# Editing a nanobody against YbgF

The target is the bacterial Tol-pal system protein YbgF.

Target sequence: MMQKASYAEATAAFSDFLQRNPNDSLADNARYWLGESYYARSDYPRAAETFLDAYEKNKTGPKAPDTLLKLGMALGKLDKKKEACASFRELSRSFPNATAQIKDKAAQESQRIGCS

Starting nanobody, numbered sequentially along its chain: EVQLQASGGGLVQAGGSLRLSCAASRSILFIRRTGWYRQAPGKQRELVASIDSDGTLKYPDSVKGRFAISRDNAENTVYLQMNSLKPEDTAVYYCNTRDPLGKSFWGQGTQVTVSS

Co-folded model of the target and the binder:
Amino acid sequence: MMQKASYAEATAAFSDFLQRNPNDSLADNARYWLGESYYARSDYPRAAETFLDAYEKNKTGPKAPDTLLKLGMALGKLDKKKEACASFRELSRSFPNATAQIKDKAAQESQRIGCS
Amino acid sequence: EVQLQASGGGLVQAGGSLRLSCAASRSILFIRRTGWYRQAPGKQRELVASIDSDGTLKYPDSVKGRFAISRDNAENTVYLQMNSLKPEDTAVYYCNTRDPLGKSFWGQGTQVTVSS
Repeated sequence: MMQKASYAEATAAFSDFLQRNPNDSLADNARYWLGESYYARSDYPRAAETFLDAYEKNKTGPKAPDTLLKLGMALGKLDKKKEACASFRELSRSFPNATAQIKDKAAQESQRIGCS
Repeated sequence: EVQLQASGGGLVQAGGSLRLSCAASRSILFIRRTGWYRQAPGKQRELVASIDSDGTLKYPDSVKGRFAISRDNAENTVYLQMNSLKPEDTAVYYCNTRDPLGKSFWGQGTQVTVSS
């Protein structure tokens, strides 16, 4: 309850910022955290849509590996196994120097959903 | 949001070849299903080739062995190589991409005319 209310406030703040500032230098970070706030609220369809849009708008930004990880996780929650696995593969392919924490989590999630 | 530009159509003799291109306005191809469809006058639009996020290819029997779909993620482009063309292949060809959430985007068609 309290945690969900906090994420609802975060959702509103990030959404408002992006509506007013879609091309700001901080917009990529805001898109990531908007997706995270949807994910935390178990709104996996909006989380996946937000993370996909975030990655497609900036494939090379500092949040791109985090975004692919969370996109795969959100798609896994939606039982979109092929697409979740594709996101984890793109993470490995495009970001071989991602942090160990991100790479380990992607491998764990890949194993959990049965990616080959 | 995603814009698709189809090109490469034209007039060709039976037995000839054409290569169609579908350029996407954003990097969309690693996670989306992309396909080529065609519609002849008075007929329903039909699938002629698709490539899924995991690389799985599908072709109807009418074009199998003659048509080949491929994609180039770096160029955000999907191709349809059409060989051994027949007058029955005369149609407007459309490209389509579908995201994991079921949202579809269509390109403008390109005319292919195969003369005997």

Every structure and outcome here is a computed prediction, and none has been checked by experiment.

## Step 1: arginine 26 to tyrosine, phenylalanine 30 to tyrosine, aspartate 54 to glutamate

Problem: In the binder's CDR1 loop, Arg26 pairs with target Asp53 near the like-charged Lys57, and Phe30 rests against target Tyr55, Leu68 and Glu90. In CDR2, Asp54 forms a salt bridge with target Lys82. How do these edits fare?

Solution: They give a large predicted loss, so the starting design remains the running best. The variant has no reliable pose, leaving the cause open.

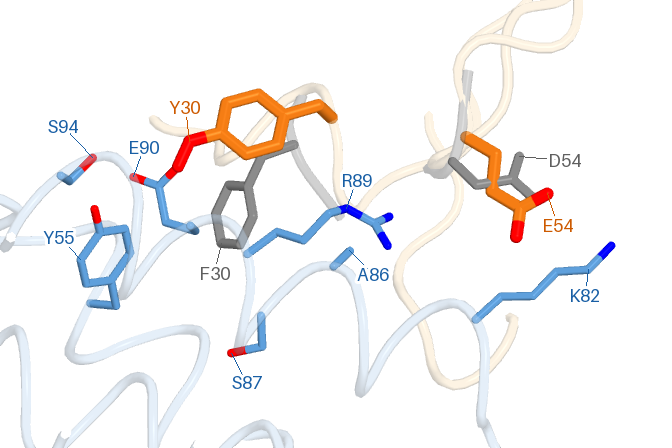
Phenylalanine 30 to tyrosine and aspartate 54 to glutamate near target Tyr55, Lys82 and Glu90, with old side chains gray, new ones orange and target residues blue. Only one of the repeated predictions is pictured each time, with dashes for its possible hydrogen bonds; the text goes by what most predictions agree on, which may be fewer bonds.

## Step 2: isoleucine 28 to tyrosine, proline 100 to lysine

Problem: Binder Ile28 only grazes target Glu56, while Pro100, in CDR3, lies against target Leu75 and Glu83. What do longer side chains bring?

Solution: The pair comes out far behind in the prediction, with no dependable pose. Lysine could complement Glu83, but may sacrifice proline's rigidity and nonpolar fit.

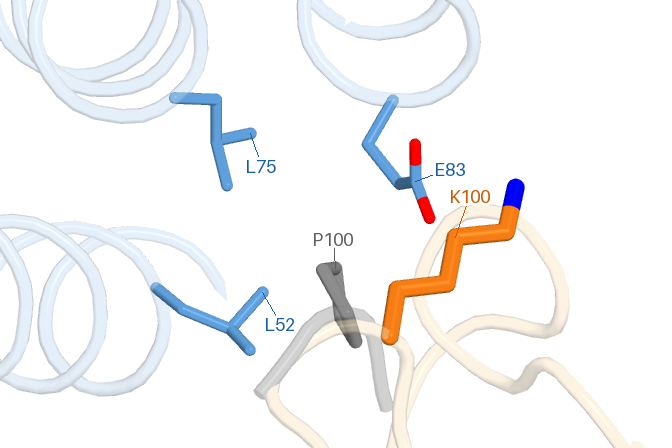
Proline 100 to lysine, beside target Leu52, Leu75 and Glu83.

## Step 3: serine 27 to valine, phenylalanine 30 to asparagine, serine 53 to leucine

Problem: Binder Ser27 hydrogen-bonds to target Lys59, Phe30 meets target Tyr55, Leu68 and Glu90, and Ser53 skims the target helix spanning Lys82 to Arg89. What happens when polar and nonpolar side chains are redistributed?

Solution: A large predicted gain makes this the running best. Val27 leans on target Glu56, and Asn30 hydrogen-bonds to target Glu90. Leu53 covers target Lys82, Glu83 and Ala86, with a backbone hydrogen bond to Arg89.

Elsewhere, binder Ile28 gains a backbone bond to target Glu56, Arg33 pairs with target Glu83, and Ile31 trades target Leu71 and Glu83 for Glu90. Binder Asp52 no longer crowds the like-charged Glu83. Better helix coverage and polar pairing plausibly contribute, though no edit is isolated.

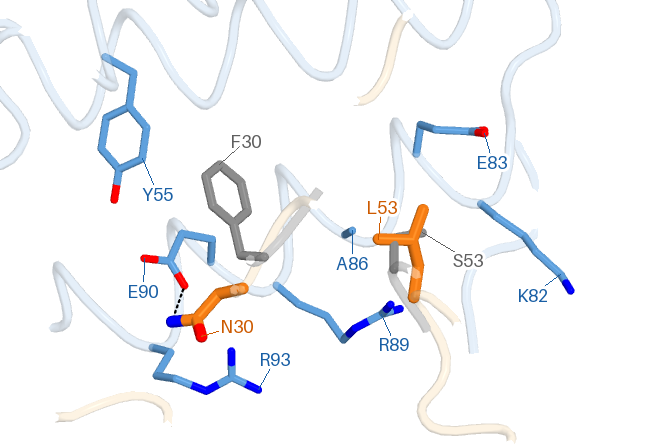
Phenylalanine 30 to asparagine and serine 53 to leucine, with target Lys82, Glu83, Ala86, Arg89 and Glu90.

## Step 4: isoleucine 28 to tyrosine, leucine 53 to tyrosine, aspartate 54 to tyrosine

Problem: Binder Ile28 now touches target Tyr55, Glu56 and Lys59, Leu53 covers the helix around target Ala86, and Asp54 pairs with target Lys82. How do three aromatic rings compare?

Solution: They are computed to be strongly unfavorable, and the running best stands. No trustworthy pose emerges; the rings may be too bulky.

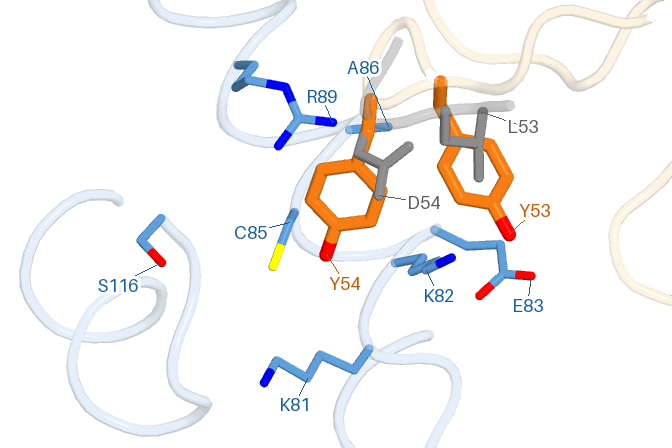
Leucine 53 and aspartate 54 to tyrosine, laid onto the earlier pose near target Lys82, Glu83, Ala86 and Arg89.

## Step 5: isoleucine 28 to asparagine, arginine 32 to histidine

Problem: Binder Ile28 lies against target Tyr55, Glu56 and Lys59, and CDR1's Arg32 forms a salt bridge with that glutamate. What do two compact polar residues do here?

Solution: This design comes out ahead in the prediction and becomes the running best. Asn28 hydrogen-bonds to target Tyr55 and Glu90 and keeps the backbone bond to Glu56. His32 also hydrogen-bonds to target Glu56, and binder Leu101 gains contact with target Leu52. Asparagine's amide can satisfy polar groups that isoleucine cannot, a likely contribution, though the edits share the credit.

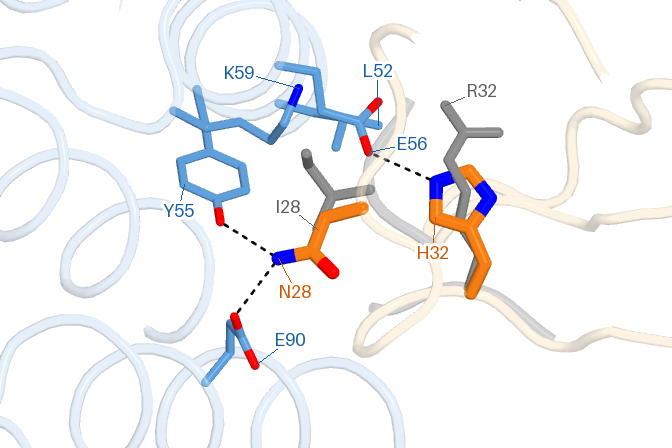
Isoleucine 28 to asparagine and arginine 32 to histidine, facing target Tyr55, Glu56 and Glu90.

## Step 6: arginine 33 to leucine, leucine 53 to methionine

Problem: Binder Arg33, in CDR1, pairs with target Glu83, and Leu53 sits against target Lys82, Glu83 and Ala86. How much do these particular side chains matter?

Solution: The prediction is essentially unchanged, so neither edit is kept. Met53 reproduces leucine's contacts, while Leu33 finds no lasting partner. The salt bridges from binder positions 33 and 54 disappear, perhaps offset by new packing of Ile31 against target Ala86 and Asp52 against target Lys82.

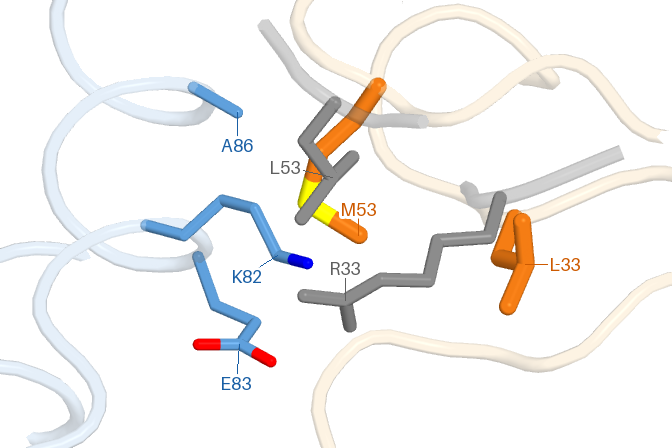
Leucine 53 to methionine and arginine 33 to leucine, near target Lys82, Glu83 and Ala86.

## Step 7: arginine 26 to leucine, asparagine 30 to serine, arginine 33 to lysine

Problem: Binder Arg26 sits near the like-charged target Lys57, Asn30 both hydrogen-bonds to and packs against target Glu90, and Arg33 pairs with target Glu83. Where do these edits lead?

Solution: To a predicted loss. Leu26 scarcely reaches the target, Ser30 keeps only the hydrogen bond, and Lys33 has no stable contact. Binder Asn28 picks up target Lys59, but Asp54's salt bridge goes. Step 6 tolerated losing the same two bridges, so thinner packing may matter here.

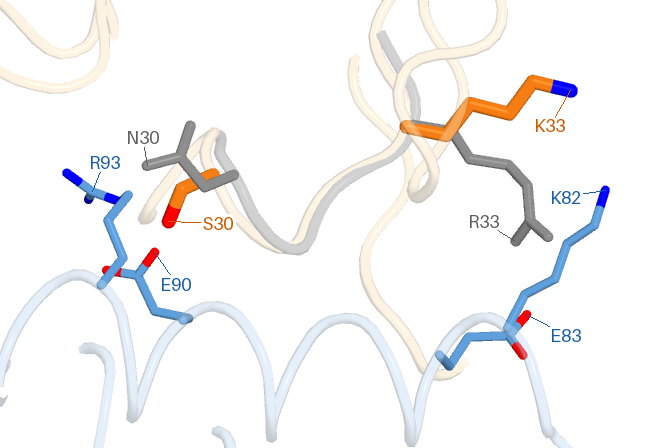
Asparagine 30 to serine and arginine 33 to lysine, with target Lys82, Glu83 and Glu90.

## Step 8: arginine 26 to glutamate, isoleucine 31 to tryptophan

Problem: Binder Arg26 neighbors target Lys57, and Ile31, in CDR1, nestles against target Tyr55 and Glu90. What follows from a charge reversal and a large ring?

Solution: The variant falls far behind in the prediction. Glu26 merely brushes the target, while Trp31 reaches target Leu52, Tyr55, Leu68, Leu71, Ser87 and Glu90. However, binder Asn28 loses its hydrogen bond to target Tyr55, His32 its bond to Glu56, and Asn30 its packing against Glu90. The ring probably displaces its neighbors, so more contact need not mean a better fit.

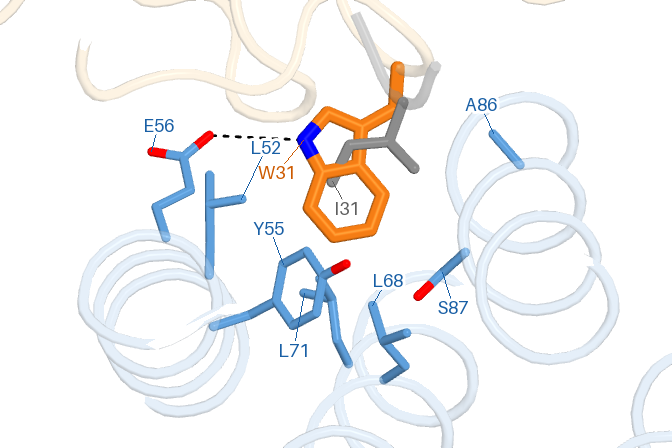
Isoleucine 31 to tryptophan, among target Leu52, Tyr55, Leu68, Leu71 and Ser87.

## Step 9: isoleucine 31 to threonine, proline 100 to glycine, leucine 101 to valine

Problem: Binder Ile31 touches target Tyr55 and Glu90. In CDR3, Pro100 meets target Leu52, Leu75 and Glu83, and Leu101 meets target Ala48, Glu49 and Leu52. What does trimming all three do?

Solution: The predicted loss is large, and the pose uncertain. Smaller side chains probably cover less nonpolar surface, and glycine may loosen the loop.

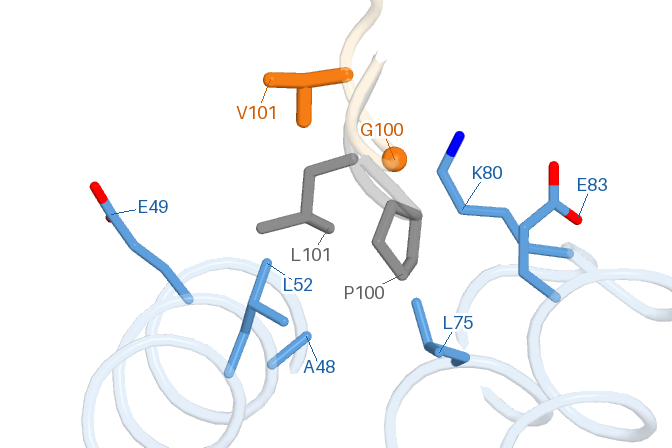
Leucine 101 to valine and proline 100 to glycine, laid onto the earlier pose near target Ala48, Leu52 and Leu75.

## Step 10: isoleucine 31 to lysine, leucine 101 to valine

Problem: Binder Ile31 borders target Tyr55 and the acidic Glu90, while Leu101 rests on the helix carrying target Leu52. How does a positive charge fare alongside a shorter branch?

Solution: The combination is computed to be very unfavorable, without a convincing pose. Lysine may be poorly accommodated near the target's leucines, or valine may pack less well.

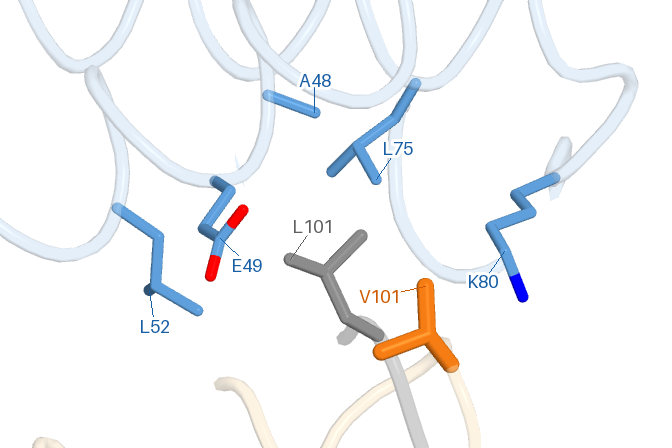
Leucine 101 to valine, laid onto the earlier pose beside target Ala48, Glu49 and Leu52.

## Step 11: asparagine 30 to alanine, isoleucine 31 to proline, leucine 101 to serine

Problem: Binder Asn30 hydrogen-bonds to target Glu90, Ile31 contacts target Tyr55 and Glu90, and Leu101 covers target Ala48, Glu49 and Leu52. What is the effect of these replacements?

Solution: A large predicted loss results, with no settled pose. Alanine cannot make asparagine's side-chain bond, proline may distort CDR1, and serine offers little nonpolar surface.

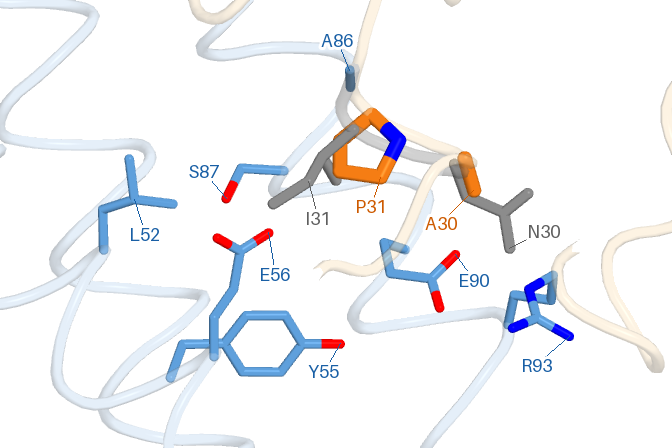
Isoleucine 31 to proline and asparagine 30 to alanine, laid onto the earlier pose near target Tyr55 and Glu90.

## Step 12: valine 27 to threonine, leucine 53 to isoleucine, aspartate 54 to glutamate

Problem: Binder Val27 touches target Glu56, Leu53 covers target Lys82, Glu83 and Ala86, and Asp54 pairs with that lysine. How do three close relatives compare?

Solution: They come out far behind in the prediction. Thr27 adds hydrogen bonds to target Glu56 and Lys59, while Ile53 and Glu54 keep their predecessors' partners. Yet binder Asn28's backbone bond, Asn30's packing and Arg33's salt bridge vanish. A small shift may be responsible, but the contacts hardly explain so large a loss.

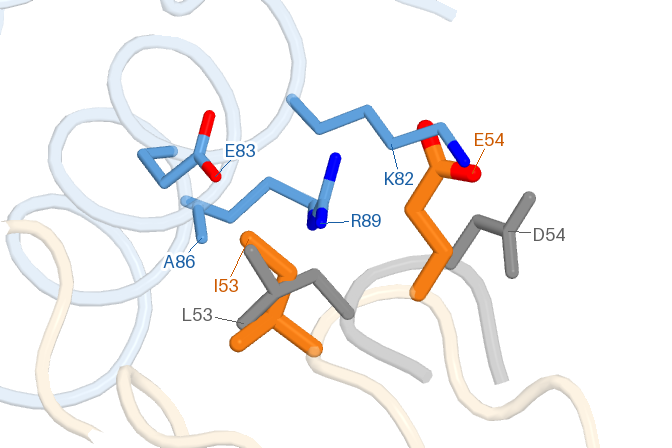
Leucine 53 to isoleucine and aspartate 54 to glutamate, with target Lys82, Glu83, Ala86 and Arg89.

## Step 13: arginine 33 to tyrosine, aspartate 54 to glutamate

Problem: Binder Arg33 and Asp54 form salt bridges with target Glu83 and Lys82, respectively. What changes with a ring and a longer acid?

Solution: These edits are computed to be unfavorable. Tyr33 hydrogen-bonds to target Glu83, but Glu54 only skims target Lys82 and Arg89, and binder Asp52 loses its salt bridge too. Leaving Lys82 without either acidic partner may be the cost.

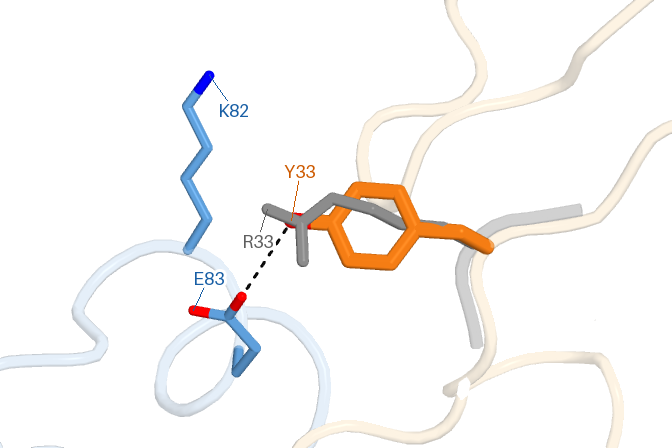
Arginine 33 to tyrosine, beside target Lys82 and Glu83.

## Step 14: valine 27 to serine, histidine 32 to lysine

Problem: Binder Val27 packs against target Glu56, and His32 hydrogen-bonds to it. Which pair of side chains does this glutamate favor?

Solution: The new pair comes out behind in the prediction. Lys32 forms a salt bridge with target Glu56 and binder Arg26 no longer crowds target Lys57, but Ser27 makes only glancing contact. Valine's packing and histidine's compact bond may be worth more than the charge pair.

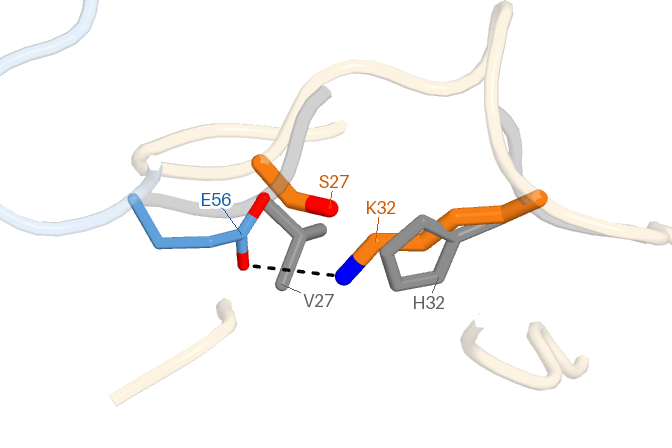
Valine 27 to serine and histidine 32 to lysine, around target Glu56.

## Step 15: arginine 26 to tryptophan, aspartate 54 to tryptophan, leucine 101 to isoleucine

Problem: Binder Arg26 lies near target Lys57, Asp54 pairs with target Lys82, and Leu101 meets target Ala48, Glu49 and Leu52. What do two large rings and altered branching bring?

Solution: They bring a large predicted loss and no credible pose. Tryptophan may be awkward at these charged sites, though isoleucine's shape could also contribute.

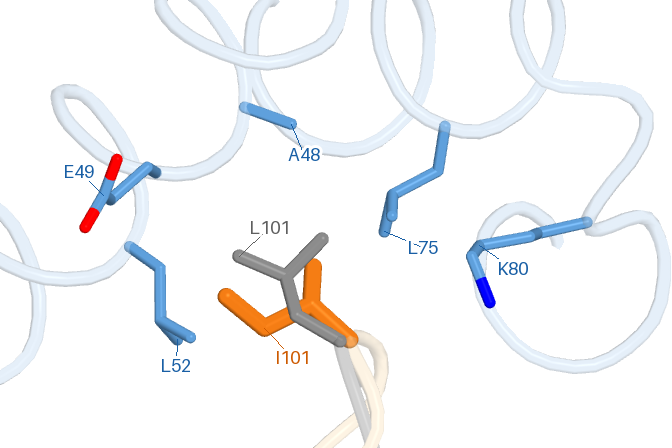
Leucine 101 to isoleucine, laid onto the earlier pose near target Ala48, Glu49 and Leu52.

## Step 16: leucine 53 to aspartate, leucine 101 to glutamate

Problem: Binder Leu53 lies against target Lys82, Glu83 and Ala86, and Leu101 against target Ala48, Glu49 and Leu52. How do acids fare among these charged and nonpolar neighbors?

Solution: The variant lands far behind in the prediction, its pose unresolved. Both edits remove nonpolar packing and probably put a negative charge beside a target glutamate.

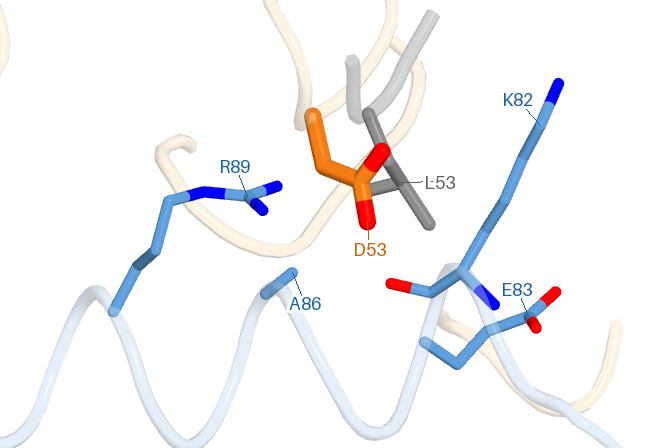
Leucine 53 to aspartate, laid onto the earlier pose near target Lys82, Glu83, Ala86 and Arg89.

## The resulting design

The overall best is the design from step 5, which carries Val27, Asn30 and Leu53 from step 3 and adds Asn28 and His32. It comes out far ahead of the start in the prediction, with a confidently modelled interface.

Final sequence: EVQLQASGGGLVQAGGSLRLSCAASRVNLNIHRTGWYRQAPGKQRELVASIDLDGTLKYPDSVKGRFAISRDNAENTVYLQMNSLKPEDTAVYYCNTRDPLGKSFWGQGTQVTVSS

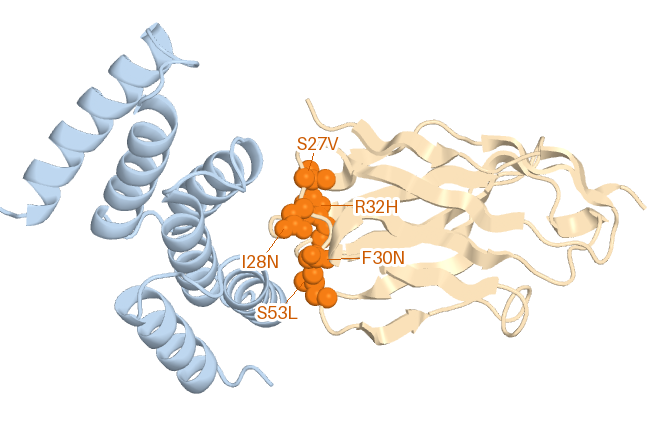
The whole complex, with the target pale blue, the binder pale orange and the side chains that differ from the start as orange spheres.

## What this target wants

The predictions favor compact polar side chains in CDR1: Asn28, Asn30 and His32, hydrogen-bonding among target Tyr55, Glu56 and Glu90. They also favor moderately sized nonpolar residues: Val27 against target Glu56, Ile31 against Tyr55, leucine or perhaps methionine at binder position 53 over Ala86, and Pro100 and Leu101 on the patch formed by target Ala48, Leu52 and Leu75. Binder Asp52 and Asp54 suit target Lys82, while Arg33's salt bridge with target Glu83 appears replaceable.

The predictions disfavor added aromatic bulk, charges or smaller residues at the nonpolar anchors, and glutamate at binder position 54. Because the edits always come in groups, these preferences are inferences from combinations.